Q: The target is the HTH-type transcriptional regulator CynR from Streptococcus: MIDLYLLEELVAFARFGTLAATAQHLRVTQPTVTRGMQKIEEELGVKIFDRKPNRITLTETGKLAVQEAQKLIDAQAAFIETIQNFDRHHAVIRIASVAPGPLFLTRKLHQHFQIEQLDRLLTLEHIEHVLTTRQADLVFSHKPLETPEMTSTYIGTEYLSVNVDNMVLPAGQTSLTFQDMNHMSFIVLSDIGVWKEIIHEQIPQATFLYQTGDESFTVILENSNLPYFVTNLSAAANHHQYPDTRRRKLDITDDTAQLDFFVTYRKEDENRLHAIISALQDAWSYDD

The starting minibinder is: SEEFLKGLENIIEFLAEEYGVSEEEVKEYYEEFEKKADSGLSNDQLLVEFFISFSEEEEERKRR

Modelled complex:
């Protein structure tokens, strides 16, 4: 096996023409270069140099060896560059979710991870496709997915609550059921993912005023007493700078008002994703 | 109540701006809607049904 530093000495000799000039350029001693040239000849079993009393020149075999040595030196540089470039592109972690709550956690992690989010929520049926096509690397969902290529890790539980007008509730009431709300009217952001299906199934006789933007949602919220939903993760509710003195938060006691959340990812990426998955679990514990 | 009417005025202004119509037009729509509404509706229920009804008609008009 020939060390690359020996090939560098050979190429430098071809460039500078003397042992002294080669040693000076490489910032080594002349005996070091002499030993390196001898070692190259020993490893190859051929004469690379033509040694005369007053000078050293390359043989025809030596000229070819210089050309081939230069190719190996260039290949090493390309290897380093290719690996570094790949790692830079692989550093971005693409995240998707079936609900908006888990995505709010990722905002705290942008200081430590390079994160890109899909600009829409998913349904369960799209999770596998999004992962296999590499549109995402981590998908938050309320059901685990286990296949030969994919696995899921539990992150935490999201709880649905409701803010209801103080004037329509008995004093001291802190909880209610979905059935208690089945004739009420609500303001709801239209992009609530899986929670939309749950509220429609659980309170089918309720009326929902869906809003697509934060501005319209805020205007109606500030100018009415309409109840609205929040979760333990809802940064949209915490995003409102407006104290809500007209409404009281009530826990919804139905089992369907809570969802266990998992991240699903490709098994091949487990080592790369381990740090961000741990960080998500820690972040979820603080928001609970 | 006075608080409800104030909130309603703000919502009418918002809808007028959102759909590019006069506040008078939105107010007249609300007044006709209220006259036809079920007398058992709470103020919040009336507001929601008005908002949905107006928005649906304006979205339908835009498609044409």
């Amino acid at each position: 096996m020939i060390d690359l530093y020996l090939l560098e000495e050979l190429v430098a000799f071809a460039r500078f023409g003397t042992l002294a000039a080669t040693a000076q350029h490489l910032r080594v001693t002349q005996p070091t270069v002499t030993r390196g040239m001898q070692k190259i000849e020993e490893e190859l079993g051929v004469k690379i140099f033509d040694r005369k009393p007053n000078r050293i020149t390359l043989t025809e075999t030596g000229k070819l060896a210089v050309q081939e040595a230069q190719k190996l030196i260039d290949a090493q540089a390309a290897f380093i560059e290719t690996i570094q470039n790949f790692d830079r592109h692989h550093a971005v972690i693409r995240i998707a979710s079936v609900a908006p709550g888990p995505l709010f956690l990722t905002r705290k992690l942008h200081q430590h991870f390079q994160i890109e989010q899909l600009d829409r929520l998913l349904t369960l049926e799209h999770i596998e496709h999004v992962l296999t096509t590499r549109q995402a690397d981590l998908v938050f969902s309320h059901k685990p997915l286990e296949t030969p290529e994919m696995t899921s890790t539990y992150i935490g539980t999201e709880y649905l609550s409701v803010n209801v007008d103080n004037m329509v509730l008995p004093a001291g009431q802190t909880s209610l059921t979905f059935q208690d709300m089945n004739h009420m009217s609500f303001i709801v952001l239209s992009d609530i993912g899986v929670w939309k299906e749950i509220i429609h199934e659980q309170i089918p006789q309720a009326t929902f005023l869906y809003q697509t933007g934060d501005e319209s949602f805020t205007v109606i919220l500030e100018n009415s007493n309409l109840p609205y939903f929040v979760t333990n993760l809802s940064a949209a509710a915490n995003h409102h700078q407006y104290p809500d003195t007209r409404r009281r938060k009530l826990d919804i006691t139905d089992d369907t008002a809570q969802l266990d959340f998992f991240v699903t990812y490709r098994k091949e990426d487990e080592n790369r994703l381990h740090a961000i998955i741990s960080a998500l679990q820690d972040a979820w514990s603080y928001d609970d | 109540s006075e608080e409800f009417l104030k909130g309603l005025e703000n919502i009418i202004e918002f809808l007028a701006e959102e759909y590019g119509v006069s506040e008078e037009e939105v107010k007249e729509y609300y007044e006709e809607f209220e006259k036809k509404a079920d007398s058992g509706l709470s103020n919040d229920q009336l507001l929601v049904e008005f908002f949905i009804s107006f928005s649906e008609e304006e979205e339908e008009r835009k498609r044409r």

A: All structures and binding effects here are computed, not measured.

Q: The first step is V48I and I52V, in the binder's third helix. Val48 rests against the target's Ser185, Leu209 and Leu226, while Ile52 grazes Thr207 and Leu209. How does this variant rank against the starting design?

A: Far below it in predicted binding, with no reliable placement on the target. Position 48 may lack room for an extra carbon, or position 52 may miss one.

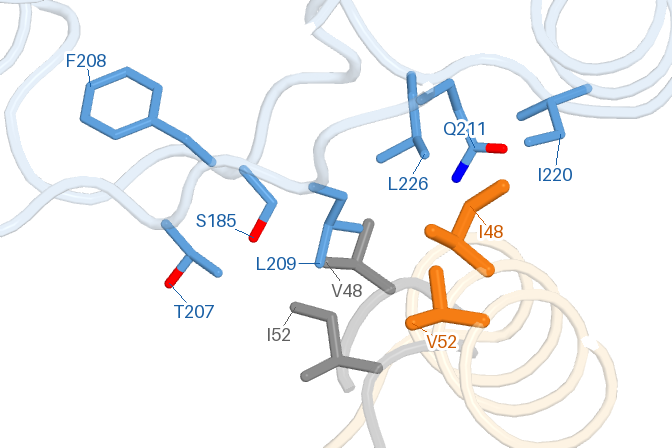
V48I and I52V near the target's Ser185, Leu209 and Leu226, with old side chains gray, new ones orange and target residues blue. Only one of the repeated predictions is pictured each time, with dashes for its possible hydrogen bonds; the text counts only contacts that most of the models share.

Q: Next come F14P and L47K. Phe14, in the first helix, lies against the target's Ser216 and Val219, and Leu47 brushes Ser224. Does the binder attach better?

A: No, it is predicted to attach far less well, and its position is uncertain. Proline probably disrupts the helix while removing an aromatic contact, though the new lysine could also contribute.

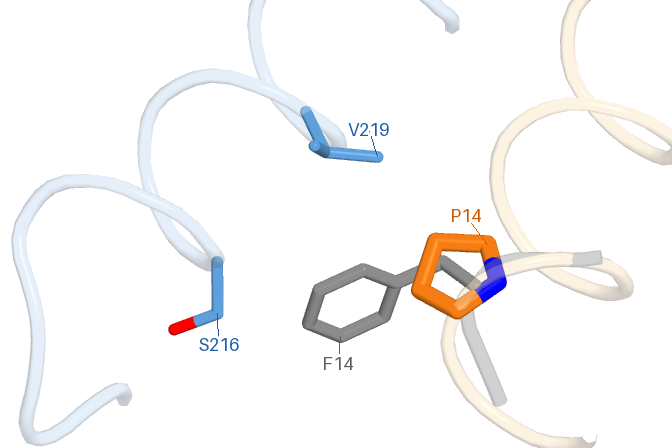
F14P, overlaid on the earlier pose, beside the target's Ser216 and Val219.

Q: Ile11, also in the first helix, contacts the target's Asn223. If I11Y is the only difference, does binding stay the same?

A: No, predicted binding rises greatly, and this becomes the running best. Tyr11 spreads over Val219, Ile220 and Asn223 on a target helix and hydrogen-bonds to the Asn223 backbone. The binder's Val48 also gains Ile220, while Glu49 and Ile52 settle against Leu209. Tyrosine likely fits because it combines a broad nonpolar ring with a polar tip.

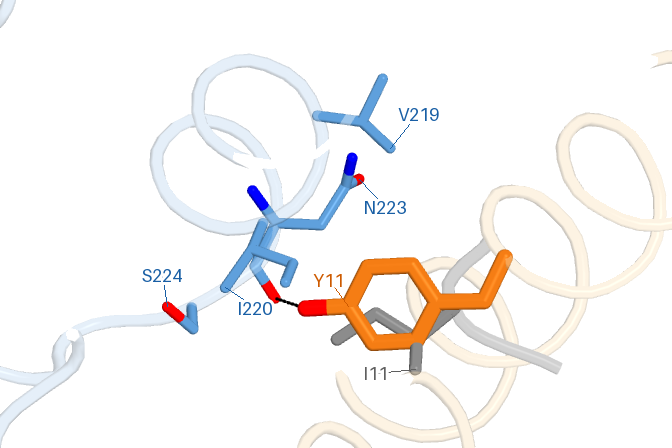
I11Y beside the target's Val219, Ile220 and Asn223.

Q: Now take F14Y, E28D, E31D and I52N. Phe14 covers the target's Glu215, Ser216 and Val219, and Ile52 meets Leu209. Both glutamates, in the second helix, lack lasting target contacts. Is binding predicted to be stronger?

A: No, it appears far weaker. Tyr14 keeps the same partners, and neither aspartate engages the target. Asn52 trades Leu209 for a hydrogen bond to the Tyr210 backbone, while Val48 loses Leu226 and Glu49 loses Leu209. Reduced nonpolar packing is a plausible cause, but no change is isolated.

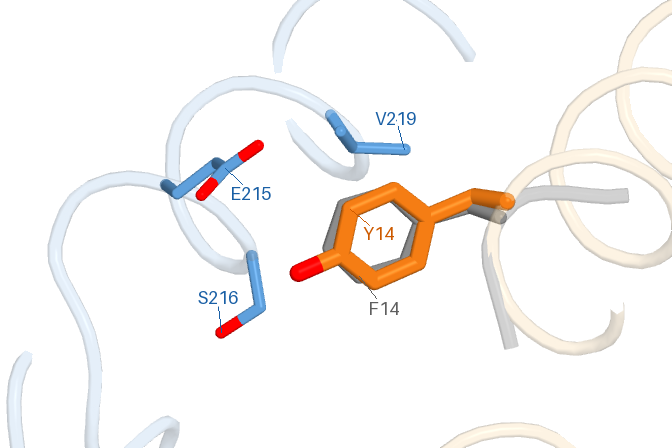
F14Y beside the target's Glu215, Ser216 and Val219.

Q: Y11L and D44L replace the tyrosine on the target helix and a third-helix aspartate, which sits against the target's Ser224 and Leu226 and hydrogen-bonds to the Asn225 backbone. Where does this variant rank?

A: Far below the running best in predicted binding. The binder docks differently, with Leu11 on Leu209 and Leu44 on Glu215 and Ser216. Leucine side chains cannot hydrogen-bond, so two anchors for the earlier orientation are probably gone.

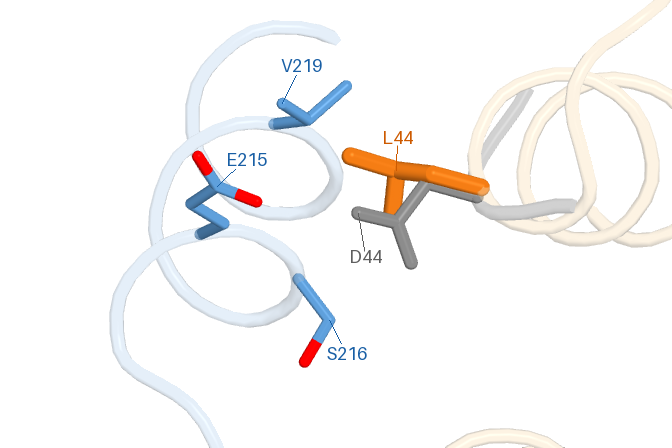
D44L near the target's Glu215, Ser216 and Val219, with the old binder overlaid on the new pose.

Q: Consider E3A, Y11F, Q45E and I52M. Glu3 forms a salt bridge with the target's Arg246, Tyr11 bonds to Asn223, Gln45 hydrogen-bonds to Ser185, and Ile52 meets Leu209. Is attachment any better?

A: No, it is predicted to be worse. Ala3 drops the salt bridge, and Phe11 keeps the ring's packing without the hydrogen bond. Glu45 keeps its bond and lies closer against Ser185, and Met52 stays on Leu209. Either lost polar contact could matter.

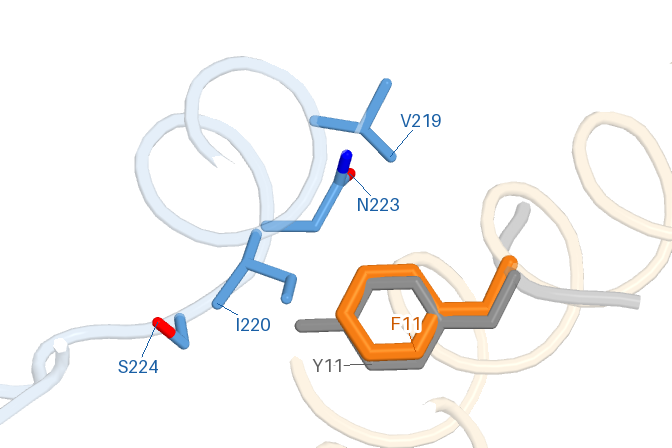
Y11F beside the target's Val219, Ile220 and Asn223.

Q: With E3R, N10G, Y11T and I52Y, would binding hold steady? Glu3 pairs with the target's Arg246, Asn10 and Tyr11 both touch and hydrogen-bond to Asn223, and Ile52 meets Leu209.

A: No, computed binding falls sharply. None of the new residues keeps a stable contact, the binder shifts, and Phe14 leaves Glu215 and Ser216. Glycine and threonine are probably too small to maintain the hold around Asn223.

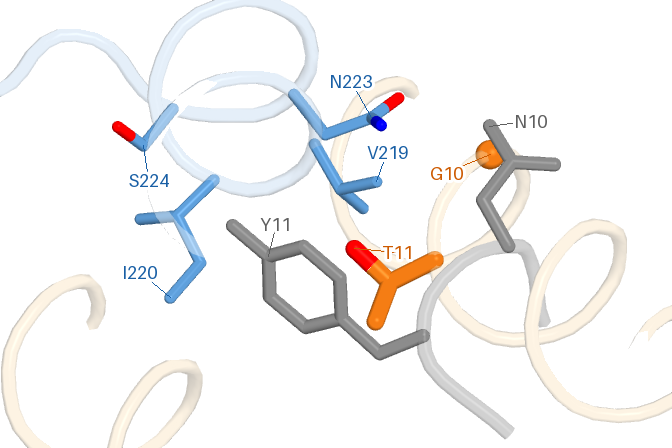
Y11T and N10G near the target's Val219, Ile220 and Asn223.

Q: Another step combines F14I, D44N, E49Q and I52L. Phe14 lies on the target helix, Asp44 holds the loop from Ser224 to Leu226, and Glu49 and Ile52 flank Leu209. Does the model bind more strongly?

A: No, it appears to bind far more weakly, and no dependable pose emerges. Losing the ring at 14 is one candidate, but there are no new contacts to help assign a cause.

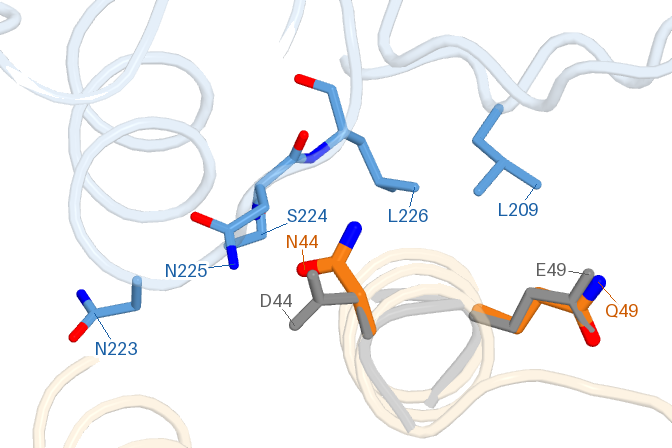
D44N and E49Q, overlaid on the earlier pose, near the target's Leu209, Ser224, Asn225 and Leu226.

Q: F14L alone replaces the ring covering the target's Glu215, Ser216 and Val219. How does it rank?

A: Far below the running best in the predictions, with no trustworthy binding geometry. Leucine is hydrophobic and suits helices, so this position probably needs an aromatic ring's broad, flat surface.

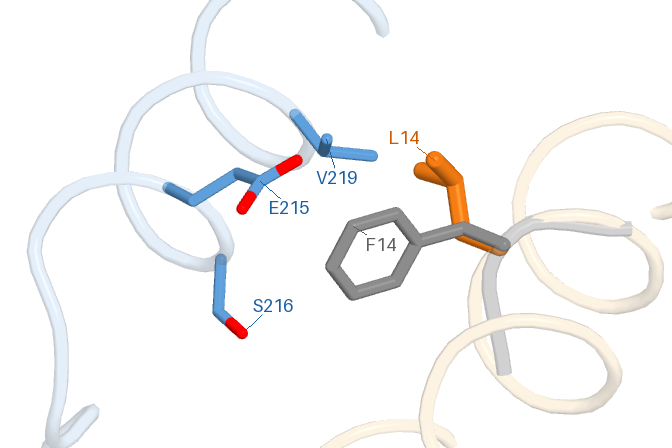
F14L, overlaid on the earlier pose, beside the target's Glu215, Ser216 and Val219.

Q: Then come Y11N, F14M, Q45D and F51T. Tyr11 and Phe14 cover the target helix, Gln45 bonds to Ser185, and Phe51 contacts Gln211, Ser216 and Ile220. Does the binder attach better?

A: No, modelled attachment is much poorer, and the placement is unresolved. Removing three rings together likely strips away much of the packing surface.

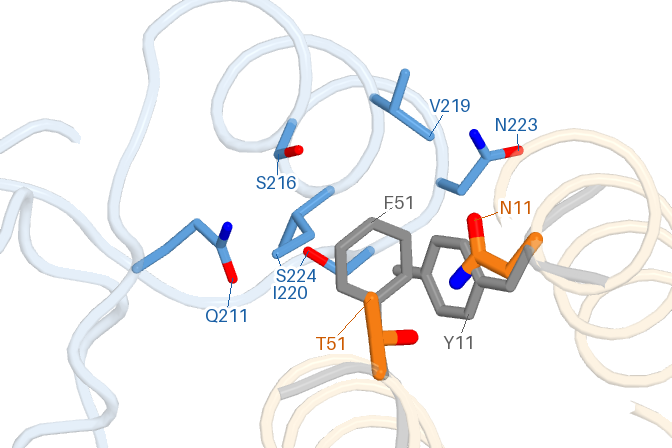
Y11N and F51T, overlaid on the earlier pose, near the target's Gln211, Ile220 and Asn223.

Q: E3R and Q45E alter the binder's partners for the target's Arg246 and Ser185. With only these differences, is binding unchanged?

A: No, it is predicted to increase, giving a new running best. Arg3 gives up the salt bridge and just skims Asn225. Glu45 keeps the hydrogen bond and adds packing against Ser185, which may help, though the two changes cannot be separated. The salt bridge seems dispensable, making Y11F or I52M likelier culprits in the earlier step containing Q45E.

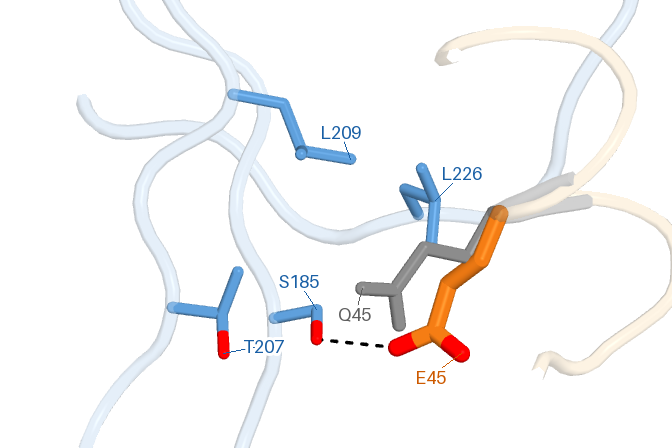
Q45E near the target's Ser185, Thr207, Leu209 and Leu226.

Q: D44M, E45S, F51S and I52N all fall in the third helix. The old residues meet, respectively, the target's loop around Asn225, Ser185, the patch around Ile220, and Leu209. Is stronger binding expected?

A: No, it is expected to be far weaker, with no convincing docked arrangement. The helix probably loses polar anchoring and nonpolar bulk together.

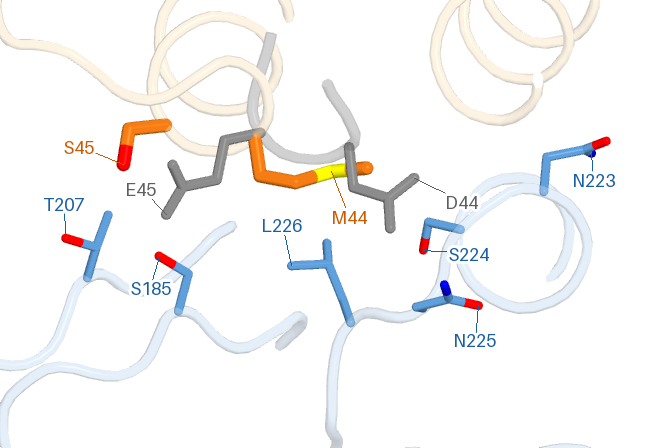
D44M and E45S near the target's Ser185, Ser224, Asn225 and Leu226.

Q: What about G7S, F14Y, E17R and E49S? Gly7 hardly reaches the target's Asn223, Phe14 covers Glu215, Ser216 and Val219, Glu17 has no steady partner, and Glu49 touches Leu209. Where does this rank?

A: Above the running best in predicted binding, so all four changes carry forward. Ser7 adds a hydrogen bond to the Asn223 backbone, Tyr14 preserves the ring's contacts, and Arg17 stays unengaged. Ser49 only grazes Leu209, while Ile52 gains Tyr210 and Gln211. The added bond and packing may explain the gain. Tyrosine's acceptance at 14 also points toward I52N in the earlier F14Y step.

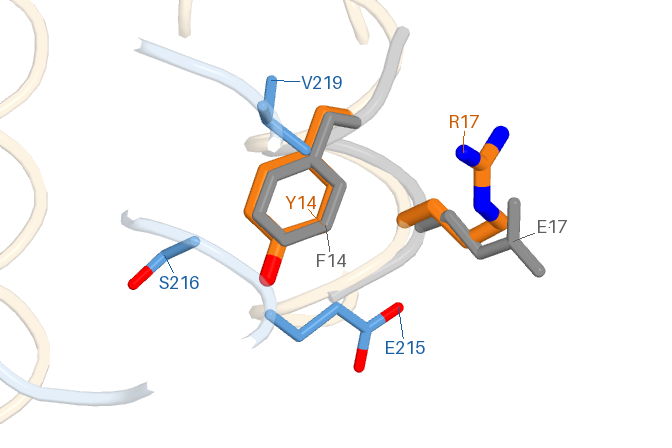
F14Y and E17R near the target's Glu215, Ser216 and Val219.

Q: D44R reverses the charge of the residue that holds the target's Ser224, Asn225 and Leu226. Does that improve attachment?

A: No, predicted attachment is far worse. Arg44 makes a salt bridge with Asp165 and lies against Asn225 and Leu226, and Tyr11 gains a bond to the Ile220 backbone. However, the Ser224 contact and the Asn225 backbone bond disappear. A short side chain fitted to this loop seems worth more than the new charge pair.

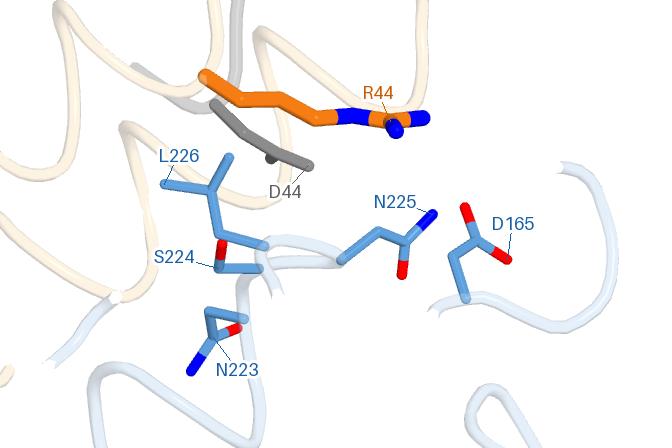
D44R near the target's Asp165, Ser224, Asn225 and Leu226.

Q: Take D44N, F51Y, I52V and S55F. Asp44 holds that loop, Phe51 contacts the target's Gln211, Ser216 and Ile220, Ile52 spans Leu209 to Gln211, and Ser55 brushes Gln211. Would binding remain the same?

A: No, it drops steeply in the prediction. Asn44 keeps the loop contacts and adds a bond to Asn225. Tyr51 bonds to Ser216 and lies on Val219 and Ile220, leaving Gln211, while Phe55 meets Gln211 and Ser216. Val52 loses Leu209 and retains only glancing contacts. That looser packing, or the lost charge at 44, may outweigh the additions, but the contacts do not settle it.

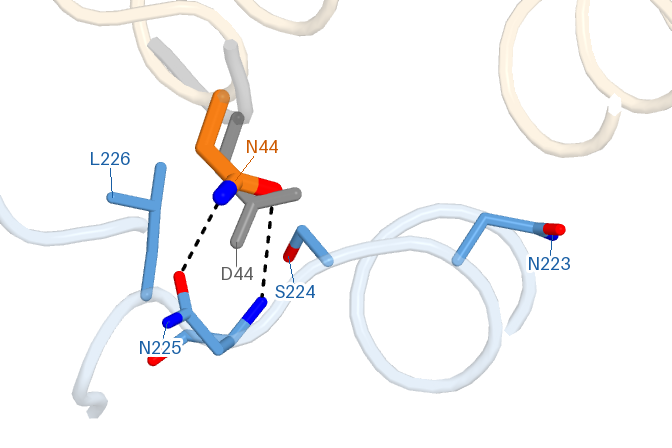
D44N beside the target's Ser224, Asn225 and Leu226.

Q: Which design is best overall?

A: The one carrying E3R, G7S, I11Y, F14Y, E17R, Q45E and E49S. It has a confidently modelled interface and far better predicted binding than the start: SERFLKSLENYIEYLAREYGVSEEEVKEYYEEFEKKADSGLSNDELLVSFFISFSEEEEERKRR

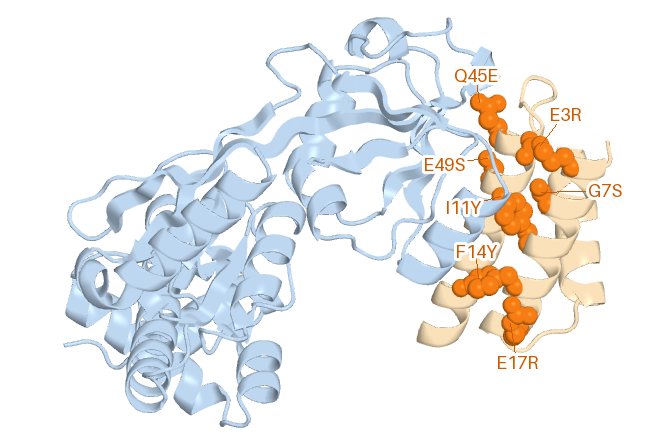
The final complex, with the target pale blue, the binder pale orange and side chains that differ from the start as orange spheres.

Q: What does this target want from a binder?

A: The predictions favor aromatic rings against its helix from Glu215 to Asn223: tyrosine at binder position 11, and phenylalanine or tyrosine at 14. Small polar Ser7 and Asn10 add hydrogen bonds at Asn223. On the binder's third helix, they favor Asp44 at the Asn225 loop, Glu45 at Ser185, and nonpolar Val48, Phe51 and Ile52 over Ile220 and the strand from Leu209 to Gln211, though most of these are varied only in combination.

They disfavor losing the rings, placing a long positive side chain at 44, and trading close nonpolar packing for an extra hydrogen bond.